Interviewer: What is the target, and where does the binder sit?

Designer: It is a putative glycoside hydrolase family 2 protein, possibly one domain of it. A helical minibinder of 79 residues lies across several of its strands and loops.

Interviewer: The target sequence is: MAHILPHWTWPDRVGEVTPVHVFSAADEAELFVNGESAGRQQREESNYRFRWDDVTYAPGELRVVAYKDGEEWATETVKTAGAAAALTATPDRDTLAADGQDLSFVTVAVVDADGNPVPEASDAVTFSVRGPADIVATDNGDPADFVEFPSLTRDAFSGLALAVVRTRAGAAGEIIVSAAAEGLEGARVTLLAS

The starting binder is: DEELDRIIRAVERNRHYTFDQALEAQIDAEDYLSKEDMKILNDYLIKIMESDNPSKKRELAKQALQYLKERLREIKANQ

The predicted pose of the binder on its target:
Amino acid sequence: MAHILPHWTWPDRVGEVTPVHVFSAADEAELFVNGESAGRQQREESNYRFRWDDVTYAPGELRVVAYKDGEEWATETVKTAGAAAALTATPDRDTLAADGQDLSFVTVAVVDADGNPVPEASDAVTFSVRGPADIVATDNGDPADFVEFPSLTRDAFSGLALAVVRTRAGAAGEIIVSAAAEGLEGARVTLLAS
Amino acid sequence: DEELDRIIRAVERNRHYTFDQALEAQIDAEDYLSKEDMKILNDYLIKIMESDNPSKKRELAKQALQYLKERLREIKANQ
Repeated sequence: MAHILPHWTWPDRVGEVTPVHVFSAADEAELFVNGESAGRQQREESNYRFRWDDVTYAPGELRVVAYKDGEEWATETVKTAGAAAALTATPDRDTLAADGQDLSFVTVAVVDADGNPVPEASDAVTFSVRGPADIVATDNGDPADFVEFPSLTRDAFSGLALAVVRTRAGAAGEIIVSAAAEGLEGARVTLLAS
Repeated sequence: DEELDRIIRAVERNRHYTFDQALEAQIDAEDYLSKEDMKILNDYLIKIMESDNPSKKRELAKQALQYLKERLREIKANQ
């Protein structure tokens, strides 16, 4: 596996130095910036990180090829996002105990028309649920967001918002969690209480 | 000194940290951390990267940040 940091959507950084880090258990990695090699790096001895400190930002694509024992082992691609177009919703668990205590954490991401995450998006997301469950909290990880946790509307922070869904005791059935934002295609996910 | 305090406060404020936010915090703090600290944080990183479960990734990232917070506070106390 290989993971690229940072995201690659920086409209205010064209021409600025934007360091790129790759995290992987591979021995070597090669970074491509818009198809052009930025060089091959060996893994740092004290961590699982590769560094390209001199990358100049331009919109497009970062791609890494990671090698283990001289063989291609993993690849990862990060792209510059277009305009926000839709939401996606992903639960951490889709089958829950109908005990009134079990939780699913549903993560919503703001994406462009091609499904690429929009990493700076702050769209207001409204959550709803149908079935034997309640939305007991929403969050976005923003320390400056003072909207109370039980709120069903949460601004995305860094393109993400979260709903915490809790089952009801003794009530089995299908749970449908929906997310909506003005001007975007909504998302829904199906969970099961049993 | 002042930068260390800012890093500690940022770590303390984030309850639902993403993987990228945990990586950014580790990068910001690395000049203050020992090789042993980095090994522990890298063990968390590998577990997060190996998981397919978003909730498990989030829980591991929270644990890594809690470890980082505790270590930065100890370091601020001047060893």

What holds them together?

Designer: The binder's second and third helices surround target Phe23, while a loop and the fourth helix reach the region around target Leu162 and Phe105. All structures and binding effects here are predicted, not measured.

Interviewer: The first step is R13A, in the binder's first helix, where the arginine has no steady target contact. What happens?

Designer: It ranks about the same, so the starting design stays. Alanine touches target Pro143, apparently to little effect.

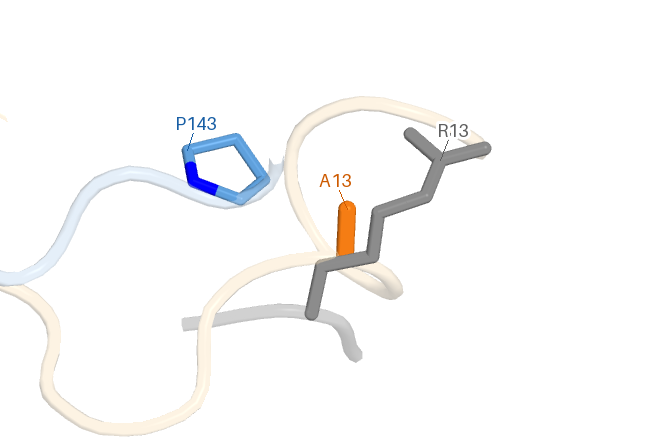
R13A beside target Pro143, with the old side chain gray, the new one orange and target residues blue. Here and below, any dashes link polar atoms that lie close in one sampled model; the text counts only contacts that most of the models share.

Interviewer: And F19H+I27V, in the second helix? Phe19 rests against target His3, and Ile27 against target His21 and Phe23.

Designer: The pair ranks lower and is dropped. The binder cannot be placed reliably, so contacts offer no explanation.

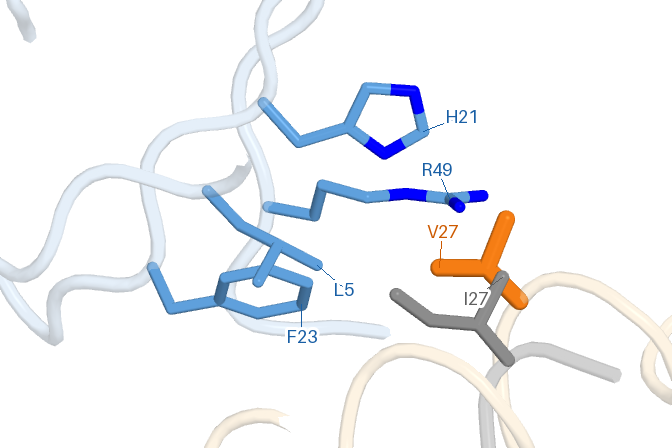
I27V with target Leu5, His21, Phe23 and Arg49.

Interviewer: What about R13G, removing that unengaged arginine side chain altogether?

Designer: It is predicted to bind more tightly and becomes the best design so far. Glycine only grazes target Gly141, but the binder shifts, and its His16 reaches target Leu160 and hydrogen-bonds to the backbone of target Asn140. Since alanine brings no gain, glycine's backbone freedom may be what lets the neighboring loop settle.

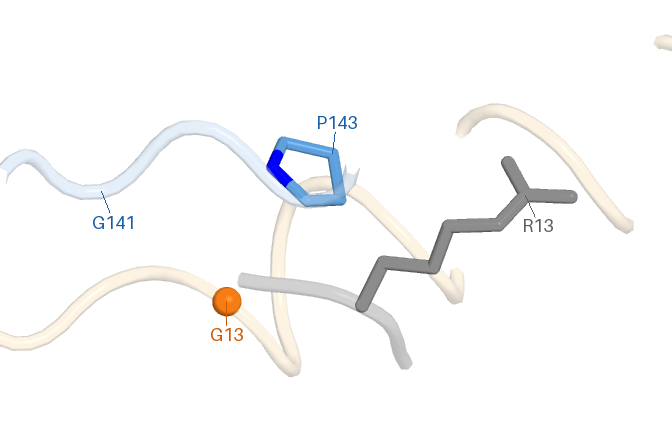
R13G with target Gly141 and Pro143.

Interviewer: On that design, Asn42 in the third helix touches target Tyr48. How does N42Y fare?

Designer: The modelled interaction gets weaker, so asparagine stays. Tyrosine meets target Ser24, Ala25 and Tyr48 and bonds to the Ala25 backbone, but binder His16 loses its bond to target Asn140. The local gain may cost the loop its fit.

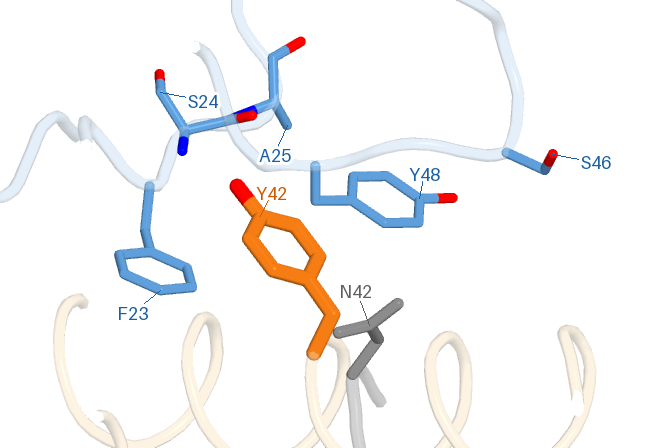
N42Y with target Phe23, Ser24, Ala25, Ser46 and Tyr48.

Interviewer: Take N14D+R58V. The loop's Asn14 brushes target Gly141, and Arg58 in the fourth helix lies against target Asp92 and Phe105.

Designer: This ranks lower and is set aside. Neither new residue holds a steady contact, the binder shifts, and its His16 leaves target Asn140 and Leu160. Either change could be responsible.

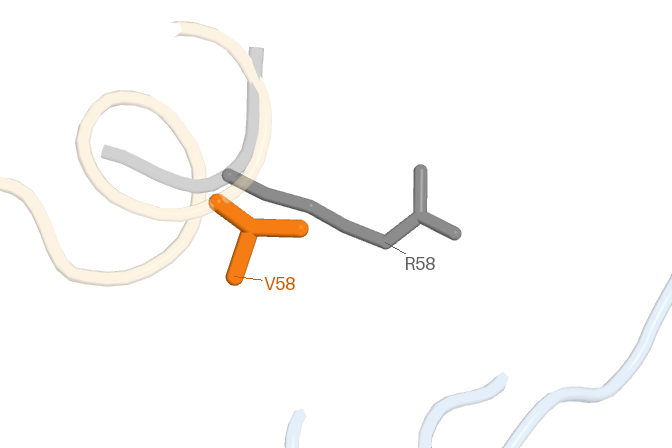
R58V, with the old binder laid onto the new pose and no target residue close enough to draw.

Interviewer: What does H16M+L23A do? His16 bonds to target Asn140 and touches Leu160, Ala161 and Leu162 there. Binder Leu23, in the second helix, meets target Leu5 and Phe23.

Designer: The pair is predicted to stabilize the complex, and both changes carry forward. Met16 gives up the hydrogen bond but keeps those neighbors and adds target Gly141, while Ala23 still touches target Phe23. Flexible, nonpolar methionine may suit the leucines, and alanine may ease crowding, though this step cannot separate them.

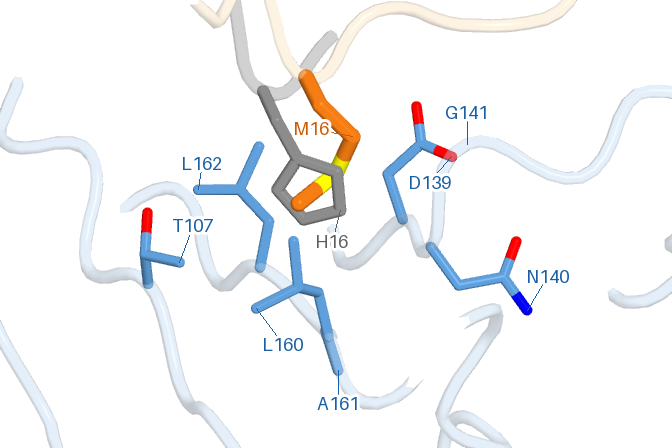
H16M with target Asn140, Gly141, Leu160, Ala161 and Leu162.

Interviewer: Consider I27Q+N42S. Ile27 now contacts target His21, Phe23 and Arg49, while Asn42 touches target Tyr48 and bonds to the backbone of target Ser46.

Designer: It is predicted to bind more weakly, and neither change is kept. Gln27 hydrogen-bonds to target His21, and Ser42 touches target Asn47. The new bond probably cannot repay the lost nonpolar contact and backbone bond.

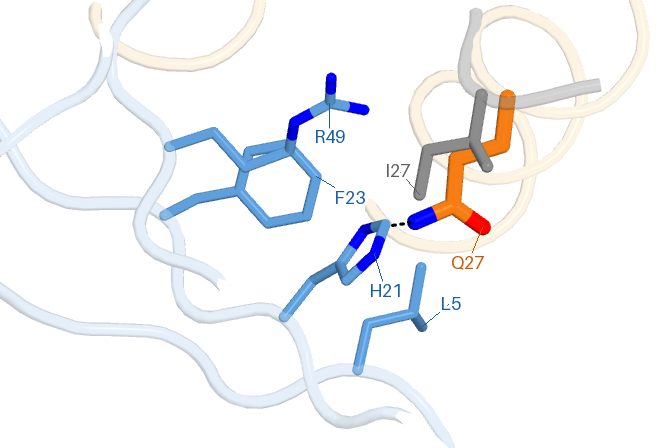
I27Q with target Leu5, His21, Phe23 and Arg49.

Interviewer: And I27F+E30M? Ile27 has those same neighbors, and Glu30, a helical turn away, forms a salt bridge with target Arg49.

Designer: That ranks far lower and is dropped. Phe27 lies against target Leu5, Pro6 and His21, away from Phe23, and Met30 touches target His21. The binder shifts, and its Arg15 leaves target Phe149. Both the ring's bulk and the missing charge pair could contribute.

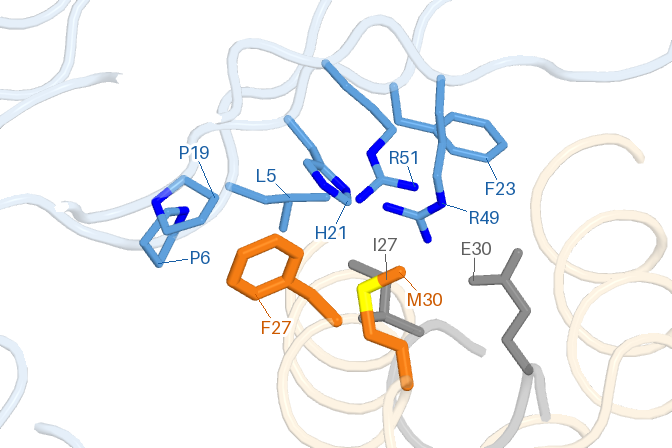
I27F+E30M with target Leu5, Pro6, His21, Phe23, Arg49 and Arg51.

Interviewer: Binder Phe19 sits against target His3 and Phe23. What comes of F19A?

Designer: The modelled interaction gets much weaker, so phenylalanine stays. Alanine makes no steady contact, and binder Asn14 and Met16 lose touch with target Gly141. As a lone change, it suggests that the ring is a main anchor.

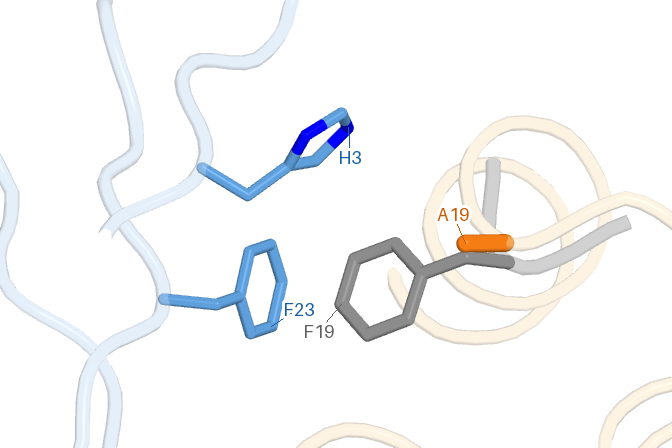
F19A with target His3 and Phe23.

Interviewer: How about D20S+R58F? Asp20, in the second helix, hydrogen-bonds to target His3 and touches target Leu5. Arg58 rests on target Phe105.

Designer: The pair is predicted to destabilize the complex greatly and is discarded. Ser20 keeps the bond but loses Leu5, and Phe58 still meets Phe105. Those modest differences hardly explain so large a drop, though removing the charges may matter.

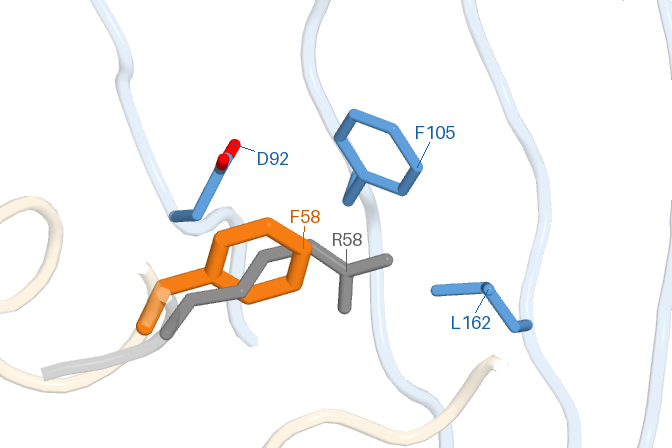
R58F with target Asp92, Phe105 and Leu162.

Interviewer: Ile46, in the third helix, touches target Ala25 and Tyr48. What does I46E do?

Designer: It ranks higher and becomes the best design so far. Glutamate stays against target Tyr48, which binder Leu45 and Met49 now also reach. Plausibly, losing the branched side chain lets the helix settle around that ring while the charged tip faces water.

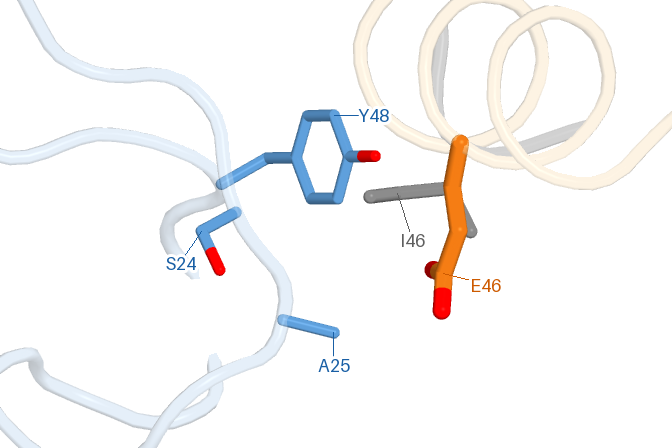
I46E with target Ser24, Ala25 and Tyr48.

Interviewer: Binder Arg58 still lies against target Phe105. What about R58Y?

Designer: It is predicted to bind more weakly and is not kept. Tyrosine only skims Phe105, binder Ser55 leaves target Arg93, and binder Asn14 loses a hydrogen bond to the backbone of target Gly141. A rigid ring may fit less well than arginine's flexible chain.

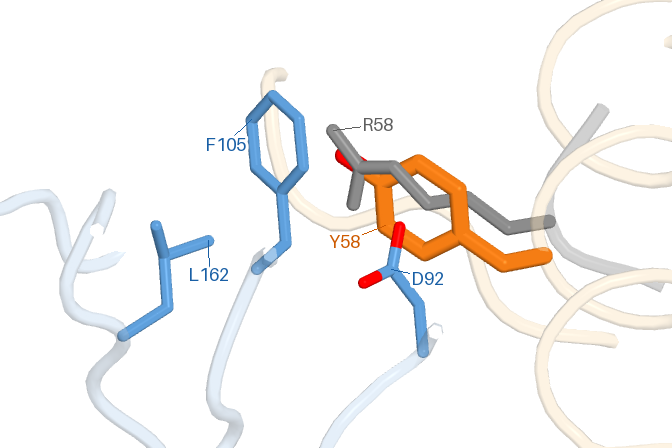
R58Y with target Asp92, Phe105 and Leu162.

Interviewer: And R58L, at that same contact with target Phe105?

Designer: It ranks lower, so arginine stays. Leucine just brushes target Leu162, and the same Asn14 and Ser55 contacts go. Arginine's reach, and perhaps its charge near target Asp92, seem to suit this spot.

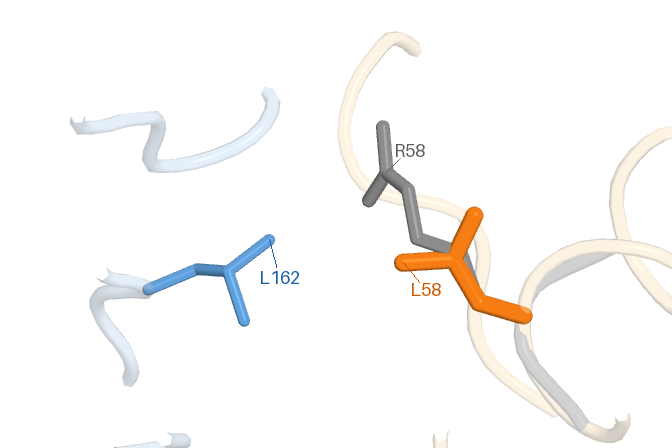
R58L near target Leu162, with the old binder laid onto the new pose.

Interviewer: Take F19Y+E50I. Phe19 meets target His3 and Phe23, while Glu50 in the third helix only grazes target Met1.

Designer: The modelled interaction gets weaker, and both are dropped. Tyr19 keeps His3 but loses Phe23, and Ile50 remains at the fringe of Met1. The hydroxyl may displace the ring, although its effect is not isolated.

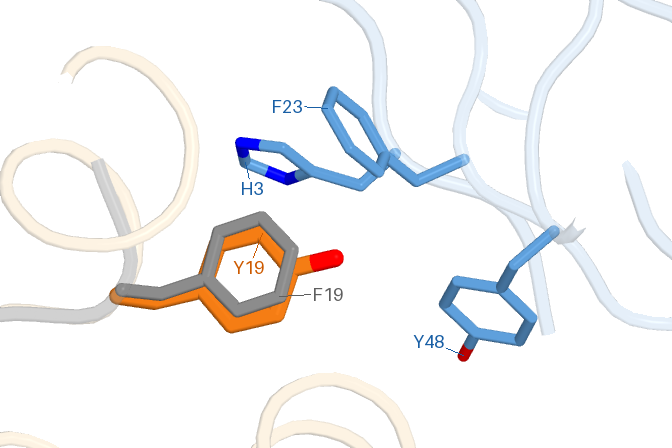
F19Y with target His3, Phe23 and Tyr48.

Interviewer: Binder Ala23 touches target Phe23. How does A23M fare?

Designer: It is predicted to bind far more weakly, so alanine stays. Methionine reaches target Leu5, His21, Val22 and Phe23, while binder Leu45 loses target Tyr48. The extra contacts may reflect crowding where there is little room.

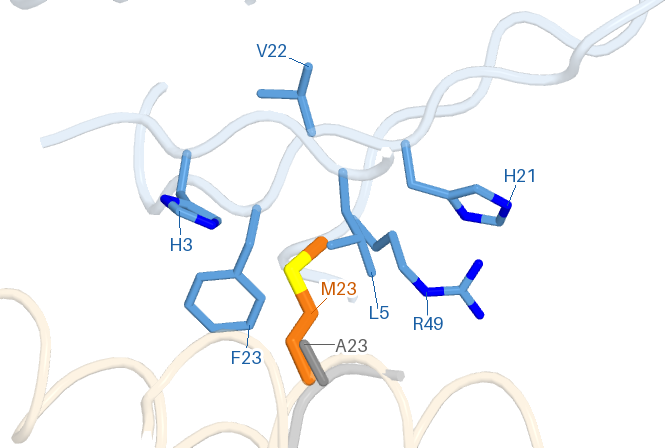
A23M with target Leu5, His21, Val22 and Phe23.

Interviewer: And L45W? Leu45, in the third helix, contacts target Phe23 and Tyr48.

Designer: It is predicted to destabilize the complex and is left out. Tryptophan touches the same residues, but binder Asn14 loses its hold on target Gly141. The larger ring may nudge the binder without gaining a partner.

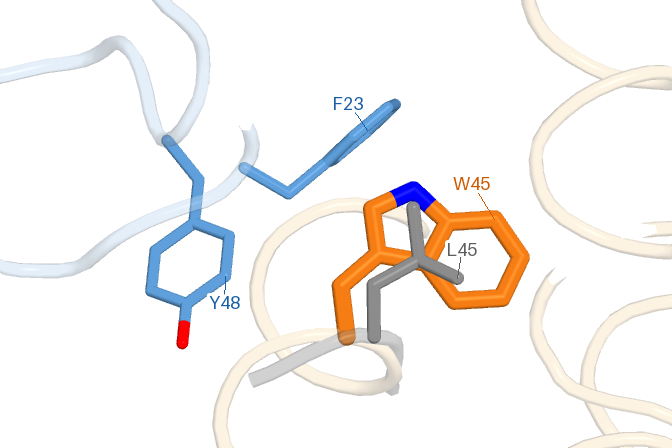
L45W with target Phe23 and Tyr48.

Interviewer: Which design ranks highest overall?

Designer: The one carrying R13G+H16M+L23A+I46E, which ranks far higher than the start and has a confidently predicted interface. Its sequence is: DEELDRIIRAVEGNRMYTFDQAAEAQIDAEDYLSKEDMKILNDYLEKIMESDNPSKKRELAKQALQYLKERLREIKANQ

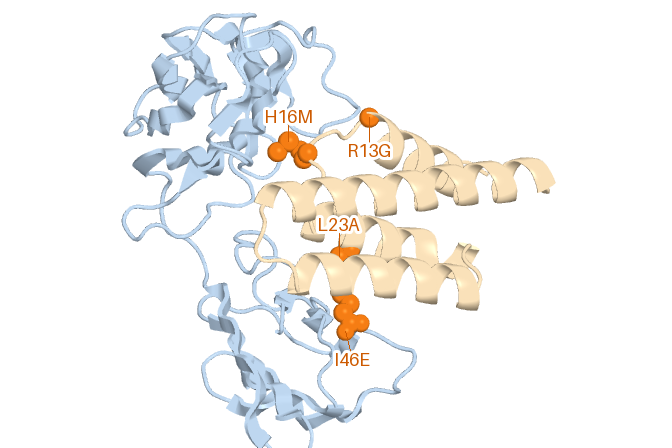
The whole final complex, with the target pale blue, the binder pale orange and side chains that differ from the start as orange spheres.

Interviewer: So what does this target want from a binder?

Designer: The predictions favor a closely fitted nonpolar surface around target His3, Phe23 and Tyr48. On the binder, that means phenylalanine at 19, a small residue at 23 and medium-sized side chains such as Ile27, Leu45 and Met49, with Asn42 and Glu46 beside the tyrosine.

Around that core, they favor keeping binder Asp20 at target His3, Glu30 at target Arg49 and Arg51, and Arg58 at target Phe105. Glycine at binder position 13 seems to help seat the loop, where Met16 meets target Leu160 and Leu162. The evidence for positions 16, 20, 27 and 30 comes only from paired changes.

The predictions disfavor removing the ring at 19, replacing the arginine at 58, and adding bulk at 23, 42 or 45, even when the larger side chain touches more of the target.